# Designing a nanobody against UPF0342 protein HPY66_3350

The target is UPF0342 protein HPY66_3350 from Bacillota.

Target sequence: MNPYDIAHQLARTLKDSPEYKEYRELKKVVDADEEKKKIVEDFRKKQYELQTMKAMGQDIGEGEMEKLHYLYNLASMDENIKSLIRAEQRLGQLLTDIYKIIGDALKPEEQI

Starting nanobody, numbered sequentially like the target: EVQLVESGGGLVQAGGSLRLSCVASGITIIFSMMAWYRQPPGNERDWVATIYLFMEVEADSVKGRFTVSRDNAKNTLYLQMNSLEPEDTATYYCWDGANNIWGQGTLVTVSS

In silico complex, binder last:
């Protein structure tokens, strides 16, 4: 079995995972409400903007962080949005764990 | 019920170090935007540091000296404070952005 066959098996397993199923259901509920969808999008845009600034080594000022805090708190006032944010985090952690497994296996310095 | 309990404050000489802890209950901190604030005597609360997902940001006034971190197994947020200065004297508060909940605070006094 070559790596591509195993990658397709992994993809099917991920689509059947509790993490992905929970994310999909909550995303459907939130996206059906345009006001909630916009709240999530505004939070996401600010989140990505600040994450990009951090990754580029830019300083993030207090004002930018307070805007992010405000948008996060506003989004979290709705239980479905709050649950969607958590579901995305759990799915993201699962994927990060998988990438770490692959990365650790391919590191030359960890071979003995 | 969400509760945040700070500890680790005290009297320390300038140049010293302290580690503050914030033990959370009623939430799982890995899924929340968590922050440290401080309130110097007679002043407003100032933002100190935020941790959210893989993003850890400290305010410019403490950058390089303070580090925010968390222990997900202990559901505890930390603030490592090094090279303390008298200007760092304040009550330090833990904040949960998802519920807009604050801890009771822990007093840090830095003597010259």
């Amino acid at each position: 079995m070559n790596p591509y066959d195993i990658a397709h098996q992994l993809a099917r397993t991920l689509k059947d995972s509790p993490e992905y199923k929970e994310y999909r259901e909550l995303k459907k509920v939130v996206d059906a409400d345009e006001e909630k969808k916009k709240i999530v999008e505004d939070f996401r845009k600010k989140q990505y903007e600040l994450q990009t600034m951090k990754a580029m080594g830019q300083d993030i000022g207090e004002g930018e962080m307070e805007k992010l805090h405000y948008l996060y708190n506003l989004a979290s006032m709705d239980e479905n949005i709050k649950s969607l944010i958590r579901a995305e985090q759990r799915l993201g952690q699962l994927l990060t764990d998988i990438y770490k497994i692959i990365g650790d296996a391919l590191k030359p310095e960890e071979q003995i | 019920e969400v509760q945040l309990v700070e500890s680790g404050g005290g009297l320390v000489q300038a140049g010293g170090s302290l580690r503050l802890s914030c033990v959370a209950s009623g939430i799982t901190i890995i899924f929340s935007m968590m922050a440290w604030y401080r309130q110097p005597p007679g002043n407003e609360r100032d933002w100190v540091a935020t941790i959210y997902l893989f993003m850890e940001v400290e305010a410019d006034s403490v950058k390089g000296r303070f580090t925010v971190s968390r222990d997900n197994a202990k559901n505890t947020l930390y603030l490592q404070m090094n090279s303390l200065e008298p200007e760092d004297t304040a009550t330090y508060y833990c904040w949960d952005g998802a519920n807009n909940i604050w801890g009771q605070g822990t007093l840090v006094t830095v003597s010259s």

All structures and binding changes here are computational predictions, and none has been checked by measurement.

## Round 1: G97N

The binder's G97, in CDR3, hydrogen-bonds through its backbone to the target's N73. What is the verdict on G97N?

Result: Predicted to be detrimental, so the starting design remains the parent sequence. Asparagine keeps that bond and reaches target H69 and Y72, but binder M33 loses its backbone bond to Y72. A side chain here probably crowds the interface.

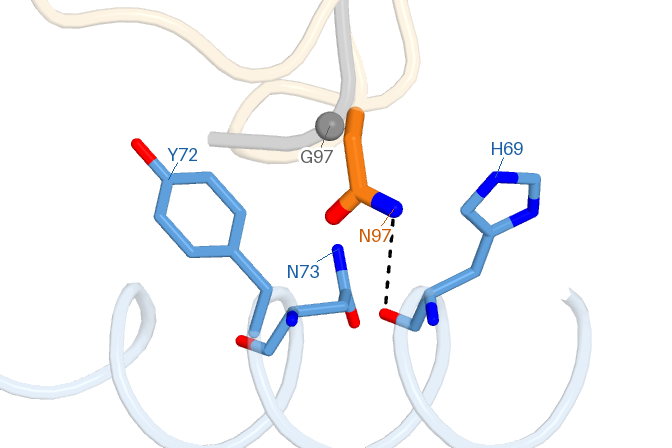
G97N near H69, Y72 and N73, with the old side chain gray, the new one orange and target residues blue. The close-ups each come from a single predicted structure, whose polar contacts are dashed; some don't hold up in repeat predictions, and the text doesn't count them.

## Round 2: A98E

Next door, binder A98 rests against target Y72. What does A98E do to binding?

Result: Predicted binding is enhanced, and A98E joins the parent sequence. Glutamate still meets Y72, touches target K82 and forms a salt bridge with target R86. Its negative charge likely suits this basic patch.

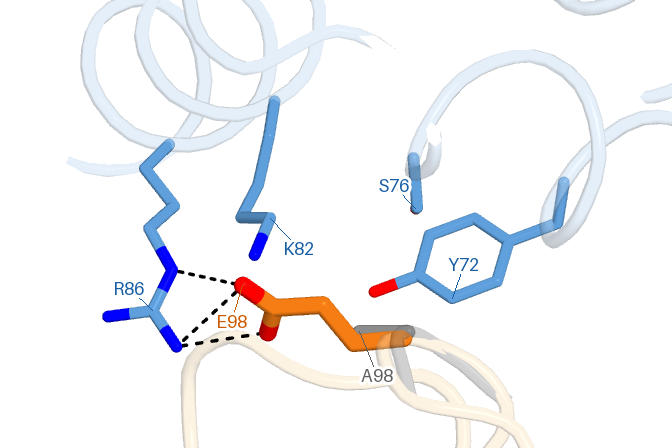
A98E with target Y72, S76, K82 and R86.

## Round 3: F31L

In CDR1, binder F31 contacts target Q89 and makes a backbone hydrogen bond to it. Could you say whether F31L is favourable?

Result: Neutral in the prediction, so F31 stays. Leucine touches Q89 without the bond, suggesting that neither the ring nor that bond is essential.

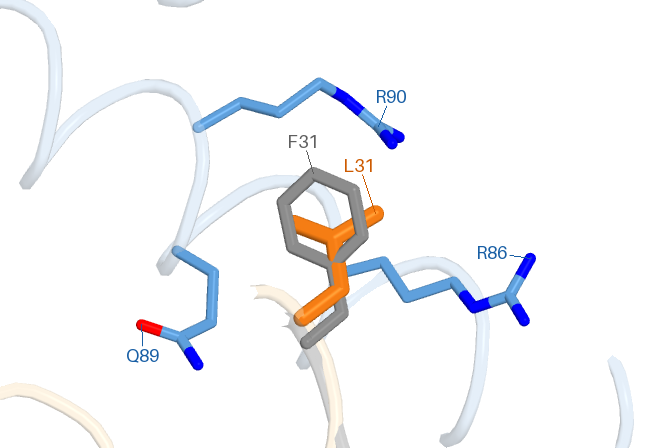
F31L with target R86, Q89 and R90.

## Round 4: T50L

Binder T50, in CDR2, lies against target M65 and H69 and hydrogen-bonds to H69. How would you judge T50L?

Result: Strongly unfavourable, with predicted binding far lower, so T50 stays. No reliable pose emerges, leaving the new contacts unknown. Leucine is larger and lacks a hydroxyl, so it plausibly fits poorly beside the histidine.

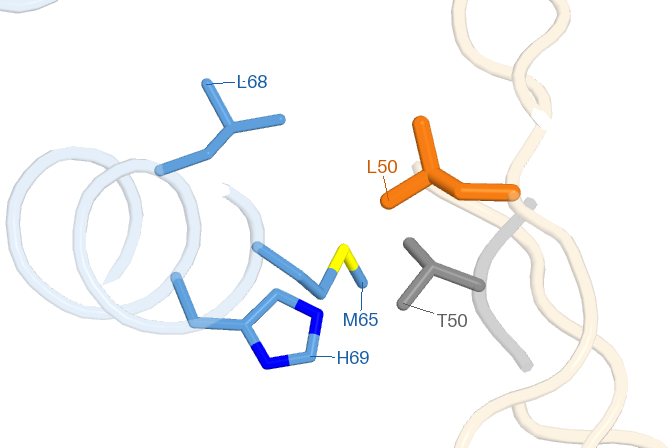
T50L with target M65, L68 and H69.

## Round 5: L53D

Binder L53, in CDR2, leans on target Q89. True or false: L53D would outperform the parent sequence.

Result: True, as predicted, and L53D is carried forward. Aspartate makes no lasting target contact, and binder Y52 loses its hydrogen bond to Q89. The contacts do not explain the gain.

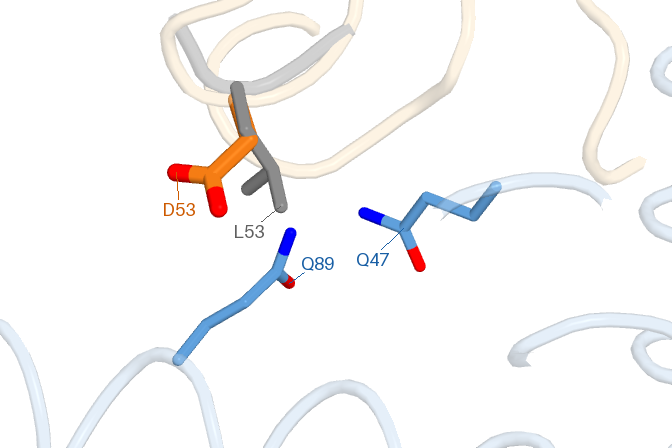
L53D with target Q47 and Q89.

## Round 6: V57T

Binder V57, in CDR2, touches the hydrophobic I60 and M65 of the target. Your verdict on V57T?

Result: Predicted to be neutral, so V57 stays. Threonine keeps I60 but loses M65. Its valine-like shape may be enough here.

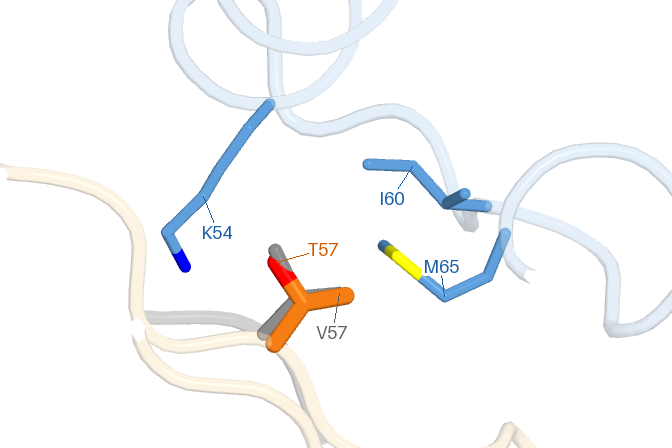
V57T with target K54, I60 and M65.

## Round 7: F31L

With L53D in place, binder F31 still touches target Q89 and bonds to it through the backbone. How does F31L affect binding now?

Result: Predicted binding is essentially unaltered, and F31 stays. Leucine only grazes target Y72, R86 and Q89, while binder E98 gains a salt bridge to target K82. Position 31 seems to contribute modestly.

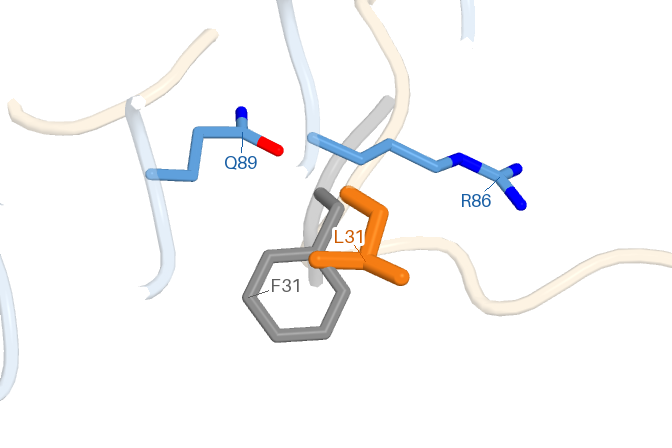
F31L with target R86 and Q89.

## Round 8: Y52V

Binder Y52, in CDR2, nestles against target F43, Q47 and Y72. Is Y52V a favourable change?

Result: No, it is predicted to be highly unfavourable, and Y52 stays. Valine merely brushes Q47. Binder D53 gains a salt bridge to target R44 and a hydrogen bond to Q47, but these apparently cannot replace a large ring against the target's aromatic residues.

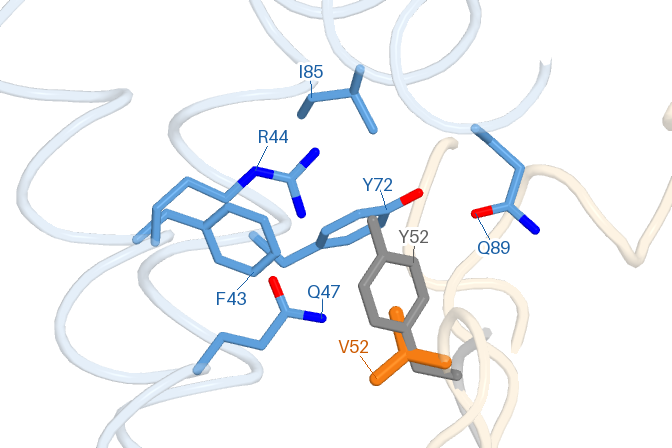
Y52V with target F43, R44, Q47, Y72, I85 and Q89.

## Round 9: T50Y and M55N

In CDR2, binder T50 touches target M65 and bonds to H69, while binder M55 contacts target Q51. What verdict would you give T50Y with M55N?

Result: Very unfavourable. Predicted binding falls sharply, and both are dropped. Tyrosine meets target M65 and L68 but leaves H69, as does the binder's framework residue Y37. Asparagine hardly reaches target Q47 and Q51. Disruption around H69 would fit round 4, though either mutation could be responsible.

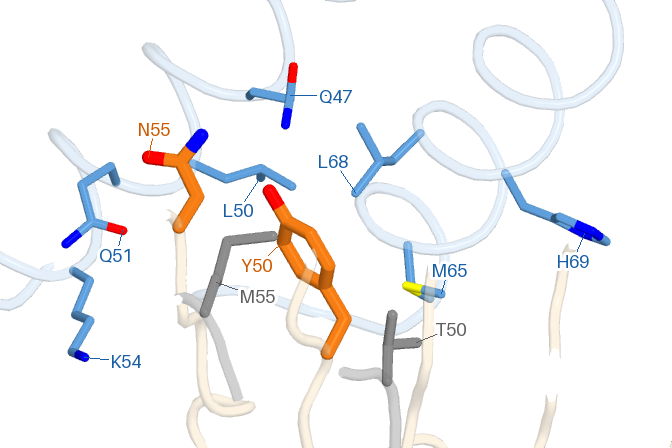
T50Y and M55N with target Q47, L50, Q51, K54, M65, L68 and H69.

## Round 10: A35D and N100Q

Binder A35, in CDR1, skims target H69, and binder N100, in CDR3, touches target N73. True or false: A35D with N100Q would beat the parent sequence.

Result: False, the prediction is roughly a tie, and neither is kept. Aspartate hydrogen-bonds to H69 and glutamine to N73, but binder Y37 loses its bond to H69 and binder M33 its contact there. Gains and losses may cancel.

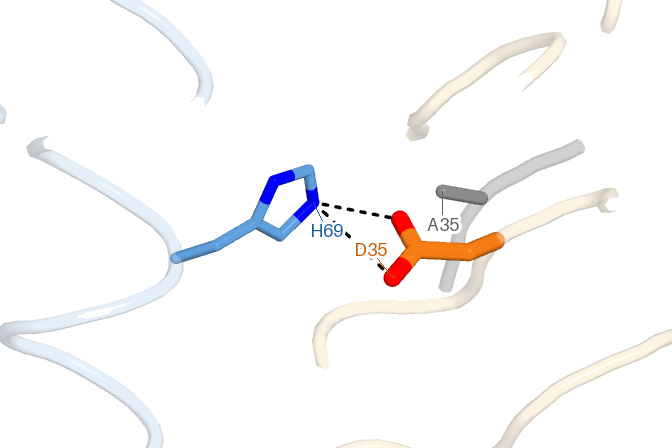
A35D with target H69.

## Round 11: E56Y

Binder E56, in CDR2, makes a backbone hydrogen bond to target K54. What is the verdict on E56Y?

Result: Neutral by prediction, so E56 stays. Tyrosine keeps the same bond, probably because a backbone interaction asks little of the side chain.

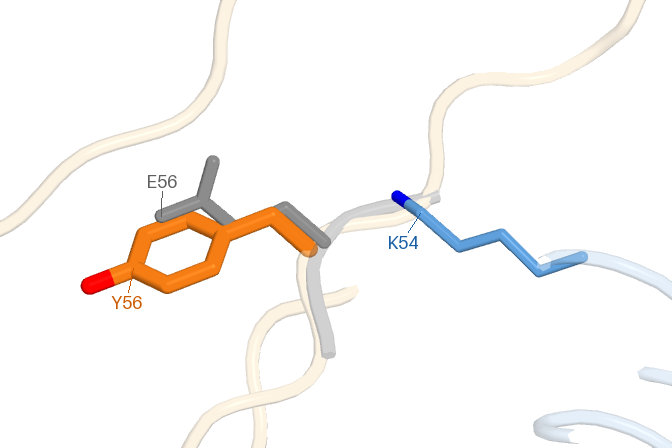
E56Y with target K54.

## Round 12: G97A

Binder G97 retains its backbone bond to target N73. How would you sum up the effect of G97A?

Result: Predicted binding is reduced, and G97 stays. Alanine touches target Y72, but the N73 bond disappears, along with binder M33's backbone bond to Y72. Even a methyl group seems too much.

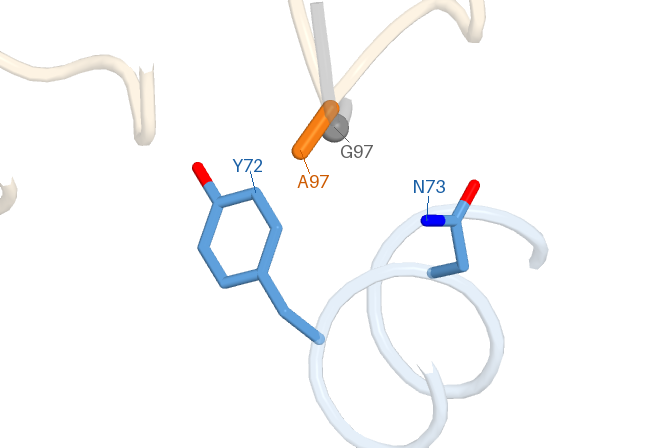
G97A with target Y72 and N73.

## Round 13: Y52F and M55W

Binder Y52 sits against target F43, Q47 and Y72, and binder M55 against target Q51. Would you call Y52F with M55W favourable?

Result: Yes, the pair is predicted to be favourable, and both enter the parent sequence. Phenylalanine preserves the tyrosine's contacts, while tryptophan spreads across target L50, Q51, M65 and L68. Broader hydrophobic coverage is a plausible cause, but neither mutation is tested alone.

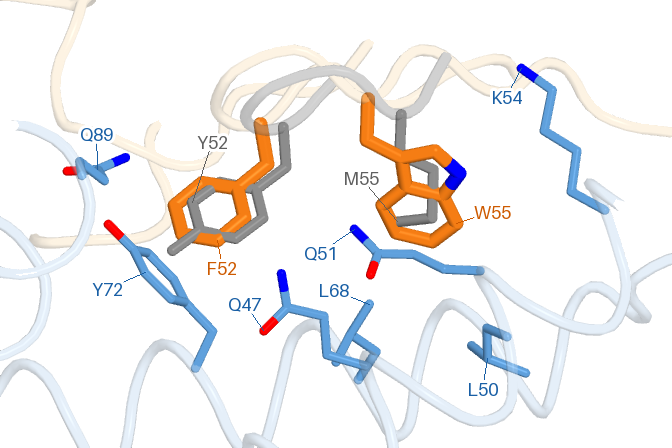
Y52F and M55W with target Q47, L50, Q51, K54, L68, Y72 and Q89.

## Round 14: V57T

Binder V57 now lies against target K54 and M65. How would you rate V57T here?

Result: Neutral. Predicted binding is flat, and V57 stays. Threonine keeps both contacts, again suggesting that similar shape suffices.

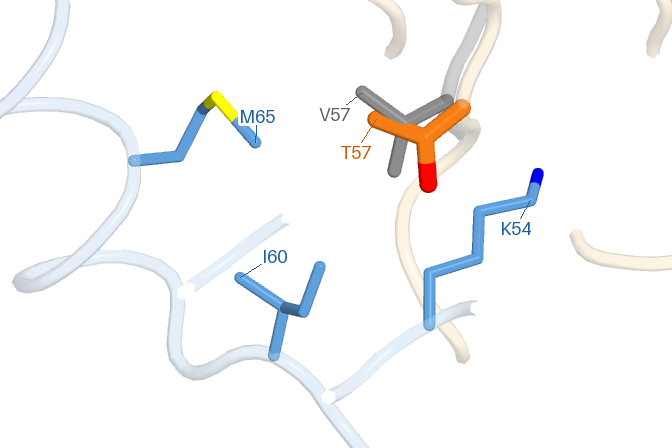
V57T with target K54, I60 and M65.

## Round 15: E98R

Binder E98 touches target Y72, S76 and K82, with a backbone bond to N73 and a salt bridge to R86. True or false: E98R would outperform the parent sequence.

Result: False, it is predicted to underperform, and E98 stays. Arginine still touches Y72 and bonds to the backbone of K82, but brings positive charge close to K82 and R86. Repulsion in place of attraction likely explains the loss.

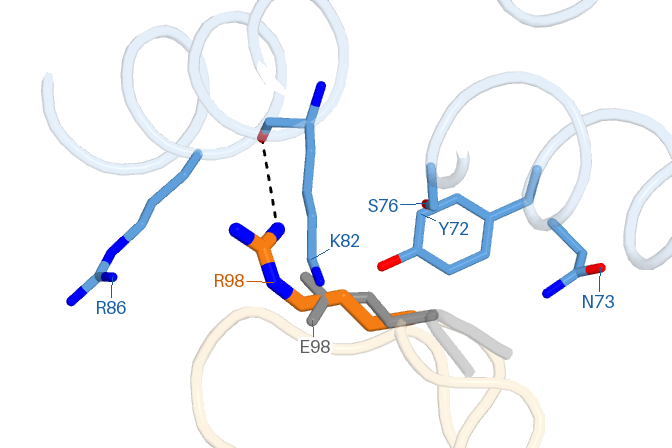
E98R with target Y72, N73, S76, K82 and R86.

## Round 16: S32V

Binder S32, in CDR1, has only a glancing contact with target Y72. Your verdict on S32V?

Result: Predicted to be neutral, so S32 stays. Valine just brushes target Y72 and R86, probably too lightly to matter.

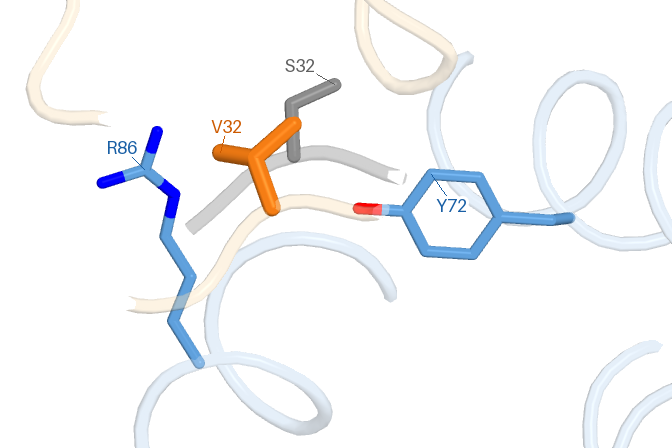
S32V with target Y72 and R86.

## Round 17: G97I

Binder G97 still bonds to target N73 through its backbone. What does G97I mean for binding?

Result: Predicted binding is reduced, and G97 stays. Isoleucine keeps the bond and contacts target H69, Y72 and N73. Yet binder M33 loses its backbone bond to Y72, as with asparagine and alanine, which points to crowding.

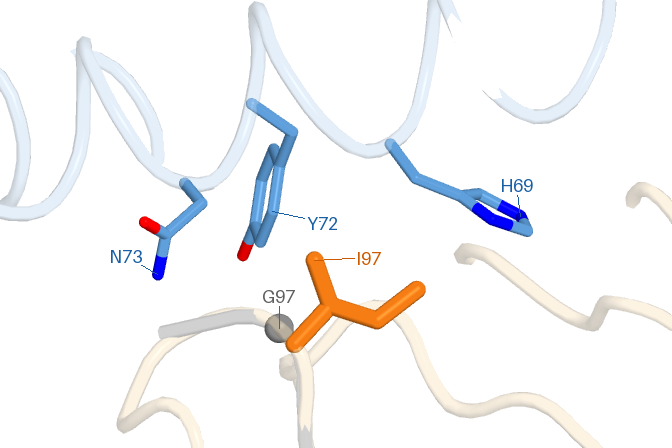
G97I with target H69, Y72 and N73.

## Round 18: D53G

Binder D53 scarcely reaches target Q89. Could you say whether D53G is favourable?

Result: Neither favourable nor harmful in the prediction, so D53 stays. Glycine is similarly remote from Q89. The gain in round 5 may therefore owe more to removing leucine than to adding charge.

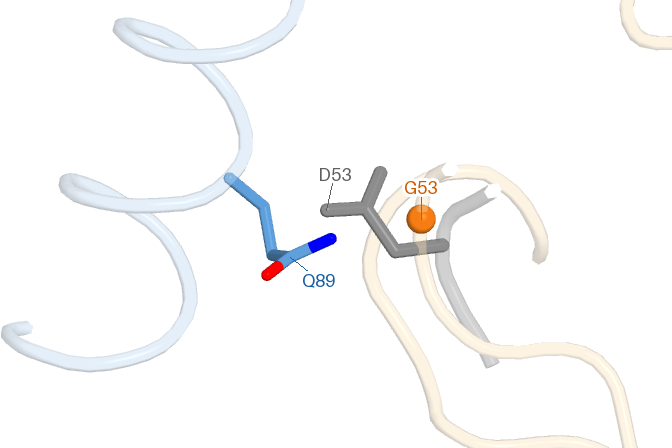
D53G with target Q89.

## What this target wants from a binder

The best design carries Y52F, L53D, M55W and A98E. It has a confidently modelled interface and is predicted to bind far better than the starting nanobody.

Final sequence: EVQLVESGGGLVQAGGSLRLSCVASGITIIFSMMAWYRQPPGNERDWVATIFDFWEVEADSVKGRFTVSRDNAKNTLYLQMNSLEPEDTATYYCWDGENNIWGQGTLVTVSS

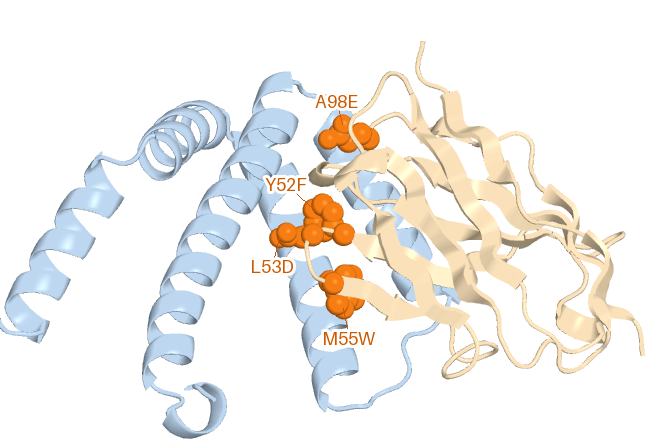
The final complex, with the target pale blue, the binder pale orange and the mutated side chains as orange spheres.

The predictions favour an aromatic ring at binder position 52, against target F43, Q47 and Y72, and glutamate at 98, facing target K82 and R86. They also favour tryptophan at 55 over the target's hydrophobic L50, M65 and L68, though only as tested alongside F52.

Near target H69, Y72 and N73, they favour keeping the binder's small, hydrogen-bonding T50 and its G97. Binder M33, Y37, W47 and W95 also line the modelled interface but are untested. Binder positions 31, 32, 56 and 57 tolerate the mutations tried, and 53 does better with aspartate or glycine than with leucine.

The changes to avoid, on these predictions, are bulk at 50, loss of the ring at 52, a side chain at 97 and positive charge at 98.